The starting design is a 65-residue minibinder that lays a strand and a helix against its target, a YraN family protein from an Acidimicrobiia bacterium. Every structure and binding outcome here is computed, and none has been measured.

Target sequence: MTVQNRPIINVFPTRIAAHRLRLGSLGEQLAADFLERRGLKILDRNVRIGRGEVDLIATDGKSRFVVEVKTGLETPDDHPRWNFTDRKADQVLSMARRLGMRRVDLVTVAVREDGIRIDWSPRVI

Starting design: QNTFTIIDEGNKVLISPQGPFKQAASKYLEAIKATDISEEEKDKKINSLLDFILEKTREGLKKIQ

In silico complex, binder last:
Amino acid sequence: MTVQNRPIINVFPTRIAAHRLRLGSLGEQLAADFLERRGLKILDRNVRIGRGEVDLIATDGKSRFVVEVKTGLETPDDHPRWNFTDRKADQVLSMARRLGMRRVDLVTVAVREDGIRIDWSPRVI
Amino acid sequence: QNTFTIIDEGNKVLISPQGPFKQAASKYLEAIKATDISEEEKDKKINSLLDFILEKTREGLKKIQ
Repeated sequence: MTVQNRPIINVFPTRIAAHRLRLGSLGEQLAADFLERRGLKILDRNVRIGRGEVDLIATDGKSRFVVEVKTGLETPDDHPRWNFTDRKADQVLSMARRLGMRRVDLVTVAVREDGIRIDWSPRVI
Repeated sequence: QNTFTIIDEGNKVLISPQGPFKQAASKYLEAIKATDISEEEKDKKINSLLDFILEKTREGLKKIQ
């Protein structure tokens, strides 16, 4: 019997990730709405830079900046902000620099038992 | 009828469903942890609850100042 040595990742991850991708997309919509209600303007969304993607580009009227959006479940043992690692921060800053921007903001959208919590951390990098 | 309680602290906001909708977030968290249904059925329940929660939260956000 000969086994083809292709990566298995093409078979398994798509089913597990489906609702998380949907959650991420809706979280980005909520973050954009929140920032607009705070007087910011959303200039672009889901901007591809090389192999990566910037979630939102926003302006306060003085400068343009990148907004990273992290959405997920908040439990005693988990929070969506914990997915904003040092490695991810470096990737997002690198993409922001390629767009001519120095500022990165973080918005977390946490699903909690008592509702949805949105936290905006300006200049998180 | 007010379907949300909104607590706005500037950079932080909590949008809490009210009345019949208050349980939606709790049911979503319960579905994540469920072990008595298939993963496929769990995913369907999760997506349905999540769509409801997030769409209603988006409605609530339009009401903040």

The binder's second strand and the loop before it pair with a target strand, with backbone hydrogen bonds running from binder Asn11, Val13 and Ile15 to target Trp120, Ile118 and Ile116. Its second helix sets Leu50, Ile53, Leu54, Thr57 and Leu61 against a hydrophobic surface that includes target Leu23, Leu26, Leu30, Phe34 and Ile116. Salt bridges line the edges, and the first helix touches target Leu73, Val111 and Glu113. Each trial edits the current lead, initially this design, and is compared with it.

Trial 1 puts aspartate in place of the binder's Ile15 and tryptophan in place of Ala25. Predicted affinity decreases. Trp25, on the first helix, gains packing on target Leu73 and Val111 through Glu113, but Asp15 loses the backbone bond to target Ile116. The pose shifts, and the bonds to target Trp120 and Arg38 also go. Aspartate favors strands poorly and may disturb the pairing, although the bulky tryptophan could also be displacing the binder.

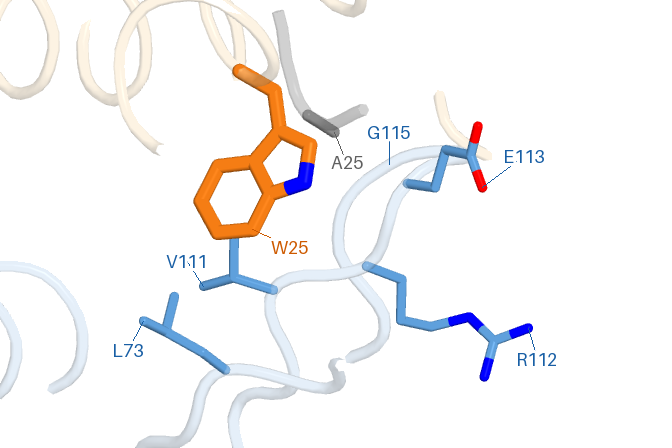
Tryptophan in place of binder Ala25, near target Leu73 and Val111 through Glu113, with the old side chain gray, the new one orange and target residues blue. In every panel, a dashed line is a polar contact in that particular model; the text goes by what most predictions agree on, which may be fewer bonds.

Trial 2 puts aspartate in place of the binder's Lys12, on the second strand, and valine in place of Ile64, in the tail. The binder is expected to grip more loosely than the current lead. Lys12 sits near the like-charged target Arg117, while Ile64 rests on target Arg37 and bonds to it through the backbone. The variant cannot be placed with confidence, so its contacts offer no explanation.

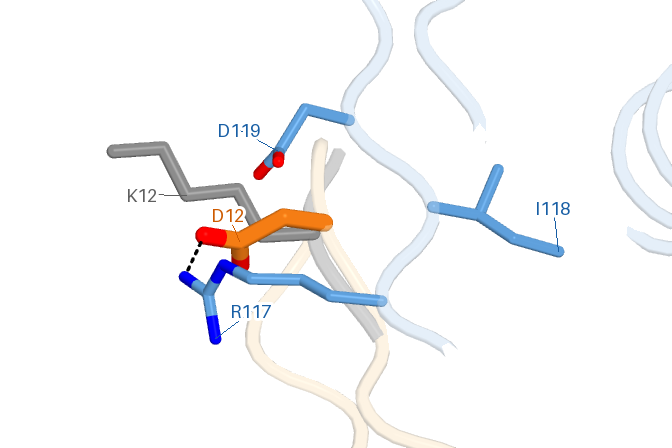
Aspartate in place of binder Lys12, with target Arg117, Ile118 and Asp119.

Trial 3 puts arginine in place of the binder's Lys42, on the second helix. The outcome is a large gain in predicted binding. The lysine has no steady target contact, whereas the arginine lies against target Arg15. Their charges match, but flat guanidinium groups can stack, which may offset the repulsion. Binder Tyr28 and Ile32 also gain contact with target His19, so the benefit may be partly indirect. This variant becomes the current lead.

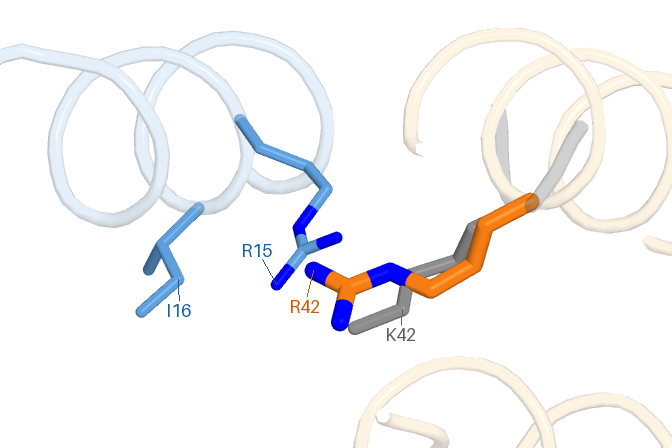
Arginine in place of binder Lys42, near target Arg15 and Ile16, with the old binder overlaid on the new pose.

Trial 4 puts tyrosine in place of the binder's Lys62, late in the second helix. The predicted verdict is strongly unfavorable. The ring packs on target Arg37, but the backbone hydrogen bond from this position to that arginine disappears. Binder Ile64 also leaves target Phe34 and Arg37, and binder Arg58 loses its bond to target Gln29. The ring appears to unsettle this end of the interface, and the edit is dropped.

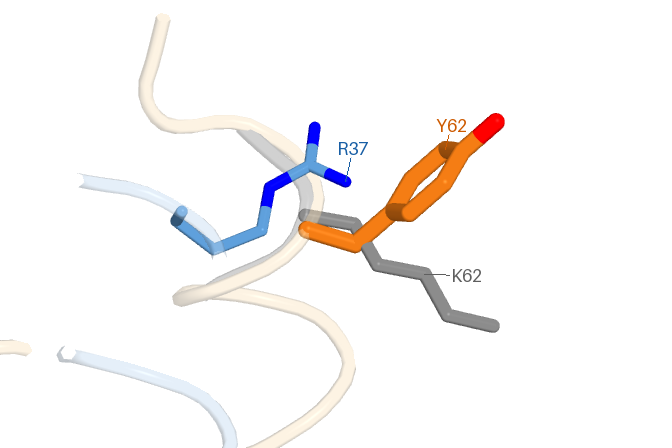
Tyrosine in place of binder Lys62, with target Arg37.

Trial 5 puts asparagine in place of the binder's Ser26 and methionine in place of Tyr28, both on the first helix. The variant is predicted to be a better binder than the current lead. Ser26 only grazes target Glu113, while Tyr28 hydrogen-bonds to target His19 and packs on Leu73 and Val111. Neither replacement holds a steady target contact, but binder Glu39 gains a salt bridge with target Arg15. Releasing the first helix may let the second settle better. Both edits are carried forward in the new lead.

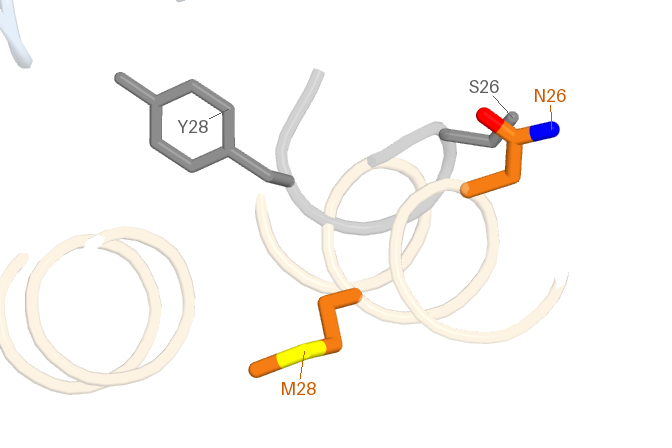
Asparagine in place of binder Ser26 and methionine in place of Tyr28, with the old binder overlaid on the new pose.

Trial 6 puts valine in place of the binder's Ile15 and tyrosine in place of Met28. Relative to the current lead, the computed outcome is a large loss. Val15 keeps the backbone bond to target Ile116, and Tyr28 regains packing on target Leu73 and Val111, but binder Leu61 leaves target Phe34. This trial alone cannot apportion the loss between the edits, and neither is kept.

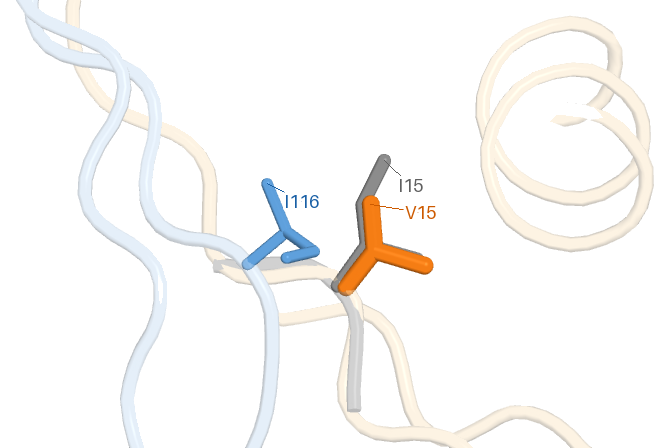
Valine in place of binder Ile15, with target Ile116.

Trial 7 puts tyrosine in place of the binder's Phe4, on the first strand. Predicted affinity is maintained. Neither ring has a steady target contact, so the added hydroxyl has little to offer the interface. Elsewhere, binder Asp43 gains a hydrogen bond to target His19 without evident benefit, and the current lead stands.

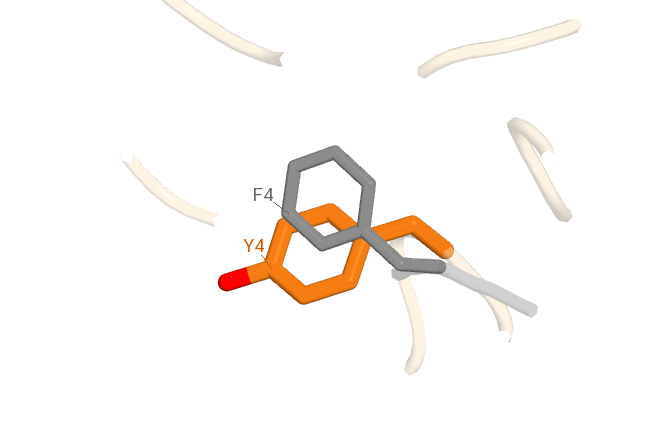
Tyrosine in place of binder Phe4, with no target residue close enough to be drawn.

Trial 8 puts alanine in place of the binder's Val13, on the pairing strand. The modelled grip is much looser than the current lead's. Valine packs on target Phe34 and Ile118; alanine still reaches Phe34 and keeps the backbone bond to Ile118, but no longer packs on it. The pose shifts, and binder Leu61 leaves target Leu30. A lone methyl group probably underfills this hydrophobic site.

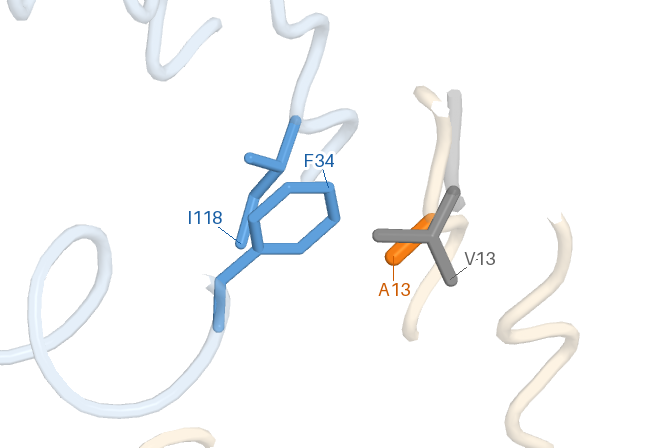
Alanine in place of binder Val13, with target Phe34 and Ile118.

Trial 9 puts isoleucine in place of the same Val13. The outcome is a loss of predicted binding. Isoleucine retains the packing on target Phe34 and Ile118 and the backbone bond, so the contacts do not explain the decline. Taken with the alanine result, it suggests a site closely sized to valine, which stays.

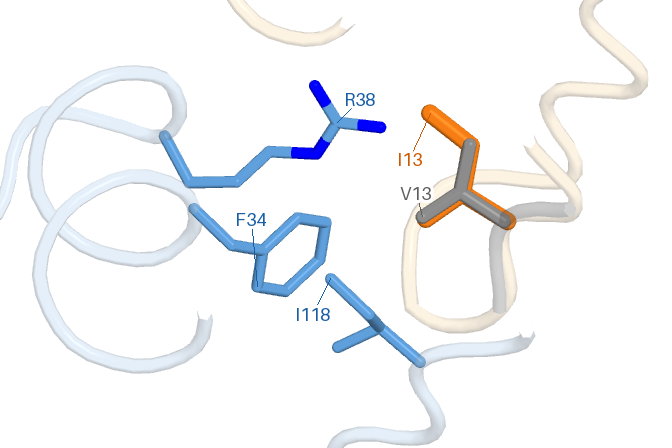
Isoleucine in place of binder Val13, with target Phe34, Arg38 and Ile118.

Trial 10 puts methionine in place of the binder's Ile53, on the second helix. The computed verdict is strongly unfavorable. Isoleucine packs on target Ile116, and methionine extends to Gly115 as well. The pose shifts, however, separating binder Asp43, Ile46 and Asn47 from target Arg15, His19 and Arg22, respectively. The longer side chain may push the helix out of position, and it is not kept.

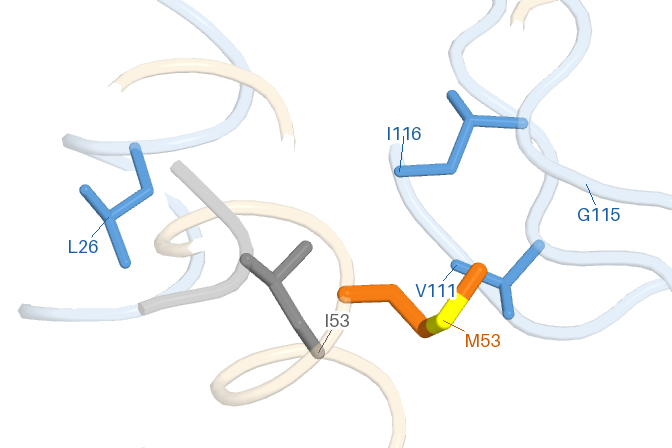
Methionine in place of binder Ile53, with target Leu26, Val111, Gly115 and Ile116.

Trial 11 puts glutamate in place of the binder's Lys12. The variant is expected to bind less well than the current lead. Lysine lies near target Arg117 and packs on target Asp119. Glutamate forms a salt bridge with the arginine but brings a negative charge close to the aspartate. Reversing the charge thus trades one repulsion for another, apparently on worse terms, and Lys12 is retained.

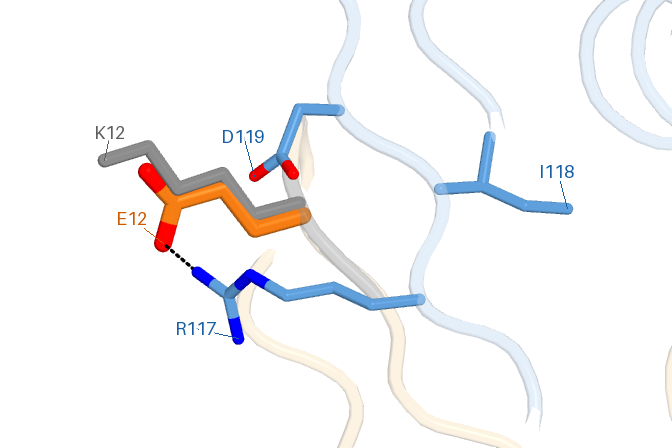
Glutamate in place of binder Lys12, with target Arg117, Ile118 and Asp119.

Trial 12 puts phenylalanine in place of the binder's Leu14, on the pairing strand, and leucine in place of Ile64. Against the current lead, the predicted outcome is a wash. Leu14 packs on target Gly115 and Arg117, and the ring also covers Arg112, Asp114 and Ile116. Leu64 keeps the packing on target Phe34 and the backbone bond to Arg37, but stops packing on that arginine. The edits may cancel or may each matter little, and neither is adopted.

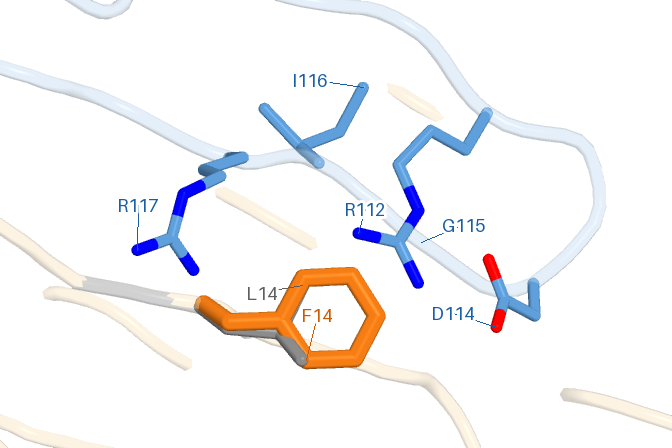
Phenylalanine in place of binder Leu14, with target Arg112 and Asp114 through Arg117.

Trial 13 puts valine in place of the binder's Leu50 and phenylalanine in place of Ile53, a helical turn apart. Predicted affinity falls sharply. Position 50 exchanges target Arg22 for Leu21, Leu23 and Val111, while position 53 adds target Val111 to its contact with Ile116. The pose shifts, and binder Glu39 and Asp43 lose their salt bridges to target Arg15. Reshaping this face seems to misalign the helix, though neither edit can be singled out.

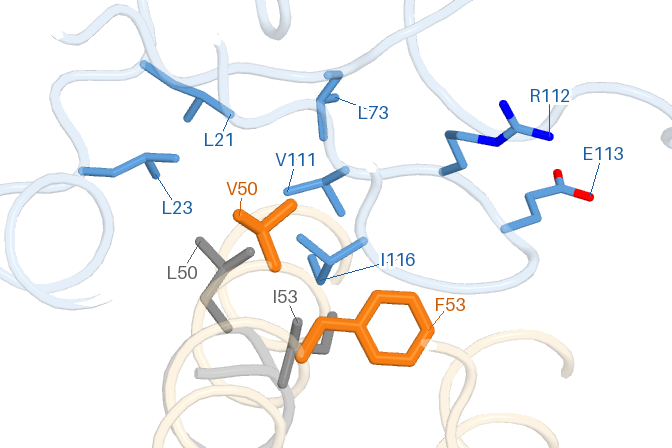
Valine in place of binder Leu50 and phenylalanine in place of Ile53, with target residues including Leu21, Leu23, Val111 and Ile116.

Trial 14 puts tyrosine in place of the binder's Met28, this time alone. The binder is predicted to grip more loosely than the current lead. Tyrosine again packs on target Leu73 and Val111, where methionine has no steady contact, so the contacts do not account for the loss. The result supports a role for Met28 in the gain of trial 5, and the steeper fall in trial 6 suggests that Val15 carries a cost of its own.

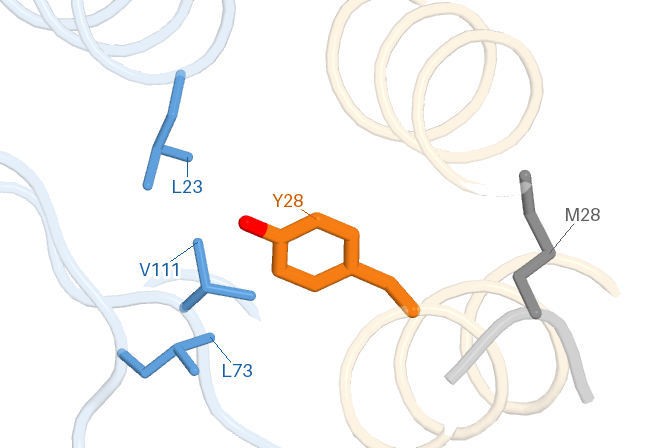
Tyrosine in place of binder Met28, near target Leu23, Leu73 and Val111, with the old binder overlaid on the new pose.

Trial 15 puts aspartate in place of the binder's Arg58, on the second helix. The outcome is a large loss of computed binding. Arginine hydrogen-bonds to target Gln29 and forms a salt bridge with target Asp33. Aspartate, short and negatively charged, holds no steady contact and is probably repelled by Asp33. The pose shifts, breaking the salt bridges to target Arg15 and the packing of binder Val13 on target Ile118.

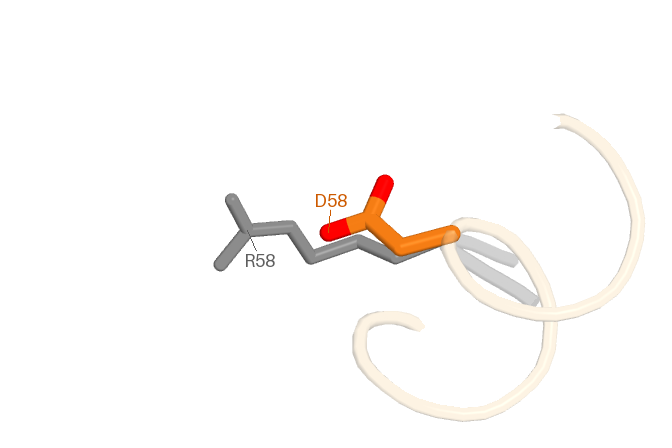
Aspartate in place of binder Arg58, with the old binder overlaid on the new pose.

Trial 16 puts phenylalanine in place of the binder's Leu29, on the first helix, and leucine in place of Ile64. The predicted verdict is strongly unfavorable. Position 29 moves from target Phe12 to Leu73 and Val111 through Glu113. Leu64 loses steady contact with the target, binder Thr57 and Leu61 leave target Leu30, and Leu61 also leaves Phe34. Leu64 is tolerated alongside Phe14 in trial 12, which casts suspicion on Phe29 without isolating it.

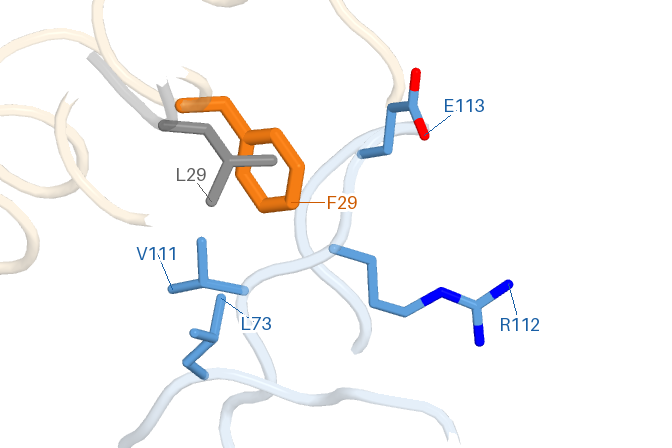
Phenylalanine in place of binder Leu29, near target Leu73 and Val111 through Glu113, with the old binder overlaid on the new pose.

The best design overall is that of trial 5, with asparagine in place of Ser26, methionine in place of Tyr28 and arginine in place of Lys42. It is predicted to bind far better than the starting design, and its interface is modelled with confidence.

Final design: QNTFTIIDEGNKVLISPQGPFKQAANKMLEAIKATDISEEERDKKINSLLDFILEKTREGLKKIQ

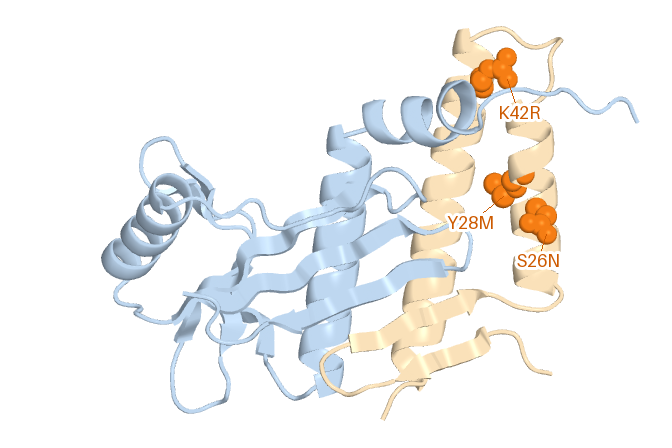
The final complex, with the target pale blue, the binder pale orange and the side chains that differ from the start shown as orange spheres.

For this target, the predictions favor a binder strand paired along target Ile116 to Trp120, with valine at binder position 13, isoleucine at 15 and lysine rather than glutamate at 12. Beside it, they favor a helix presenting Ile53, Leu54, Thr57 and Leu61 to the hydrophobic surface around target Leu26, Leu30, Phe34 and Ile116. Complementary charges frame that surface: binder Asp8 meets target Arg38, Glu39 and Asp43 meet Arg15, Asp51 meets Arg22, and Arg58 meets Asp33. Backbone bonds to target Arg37 secure the binder's tail. Arginine is preferred to lysine at binder position 42 and methionine to tyrosine at 28, although neither holds a steady target contact in the final model.

The predictions disfavor resizing the binder's Val13, lengthening Ile53, reversing the charge of Arg58 or placing tyrosine at position 62. They also argue against aromatic side chains on the first helix that reach toward target Leu73 and Val111, since every trial that introduces one gains contact there yet lowers predicted binding.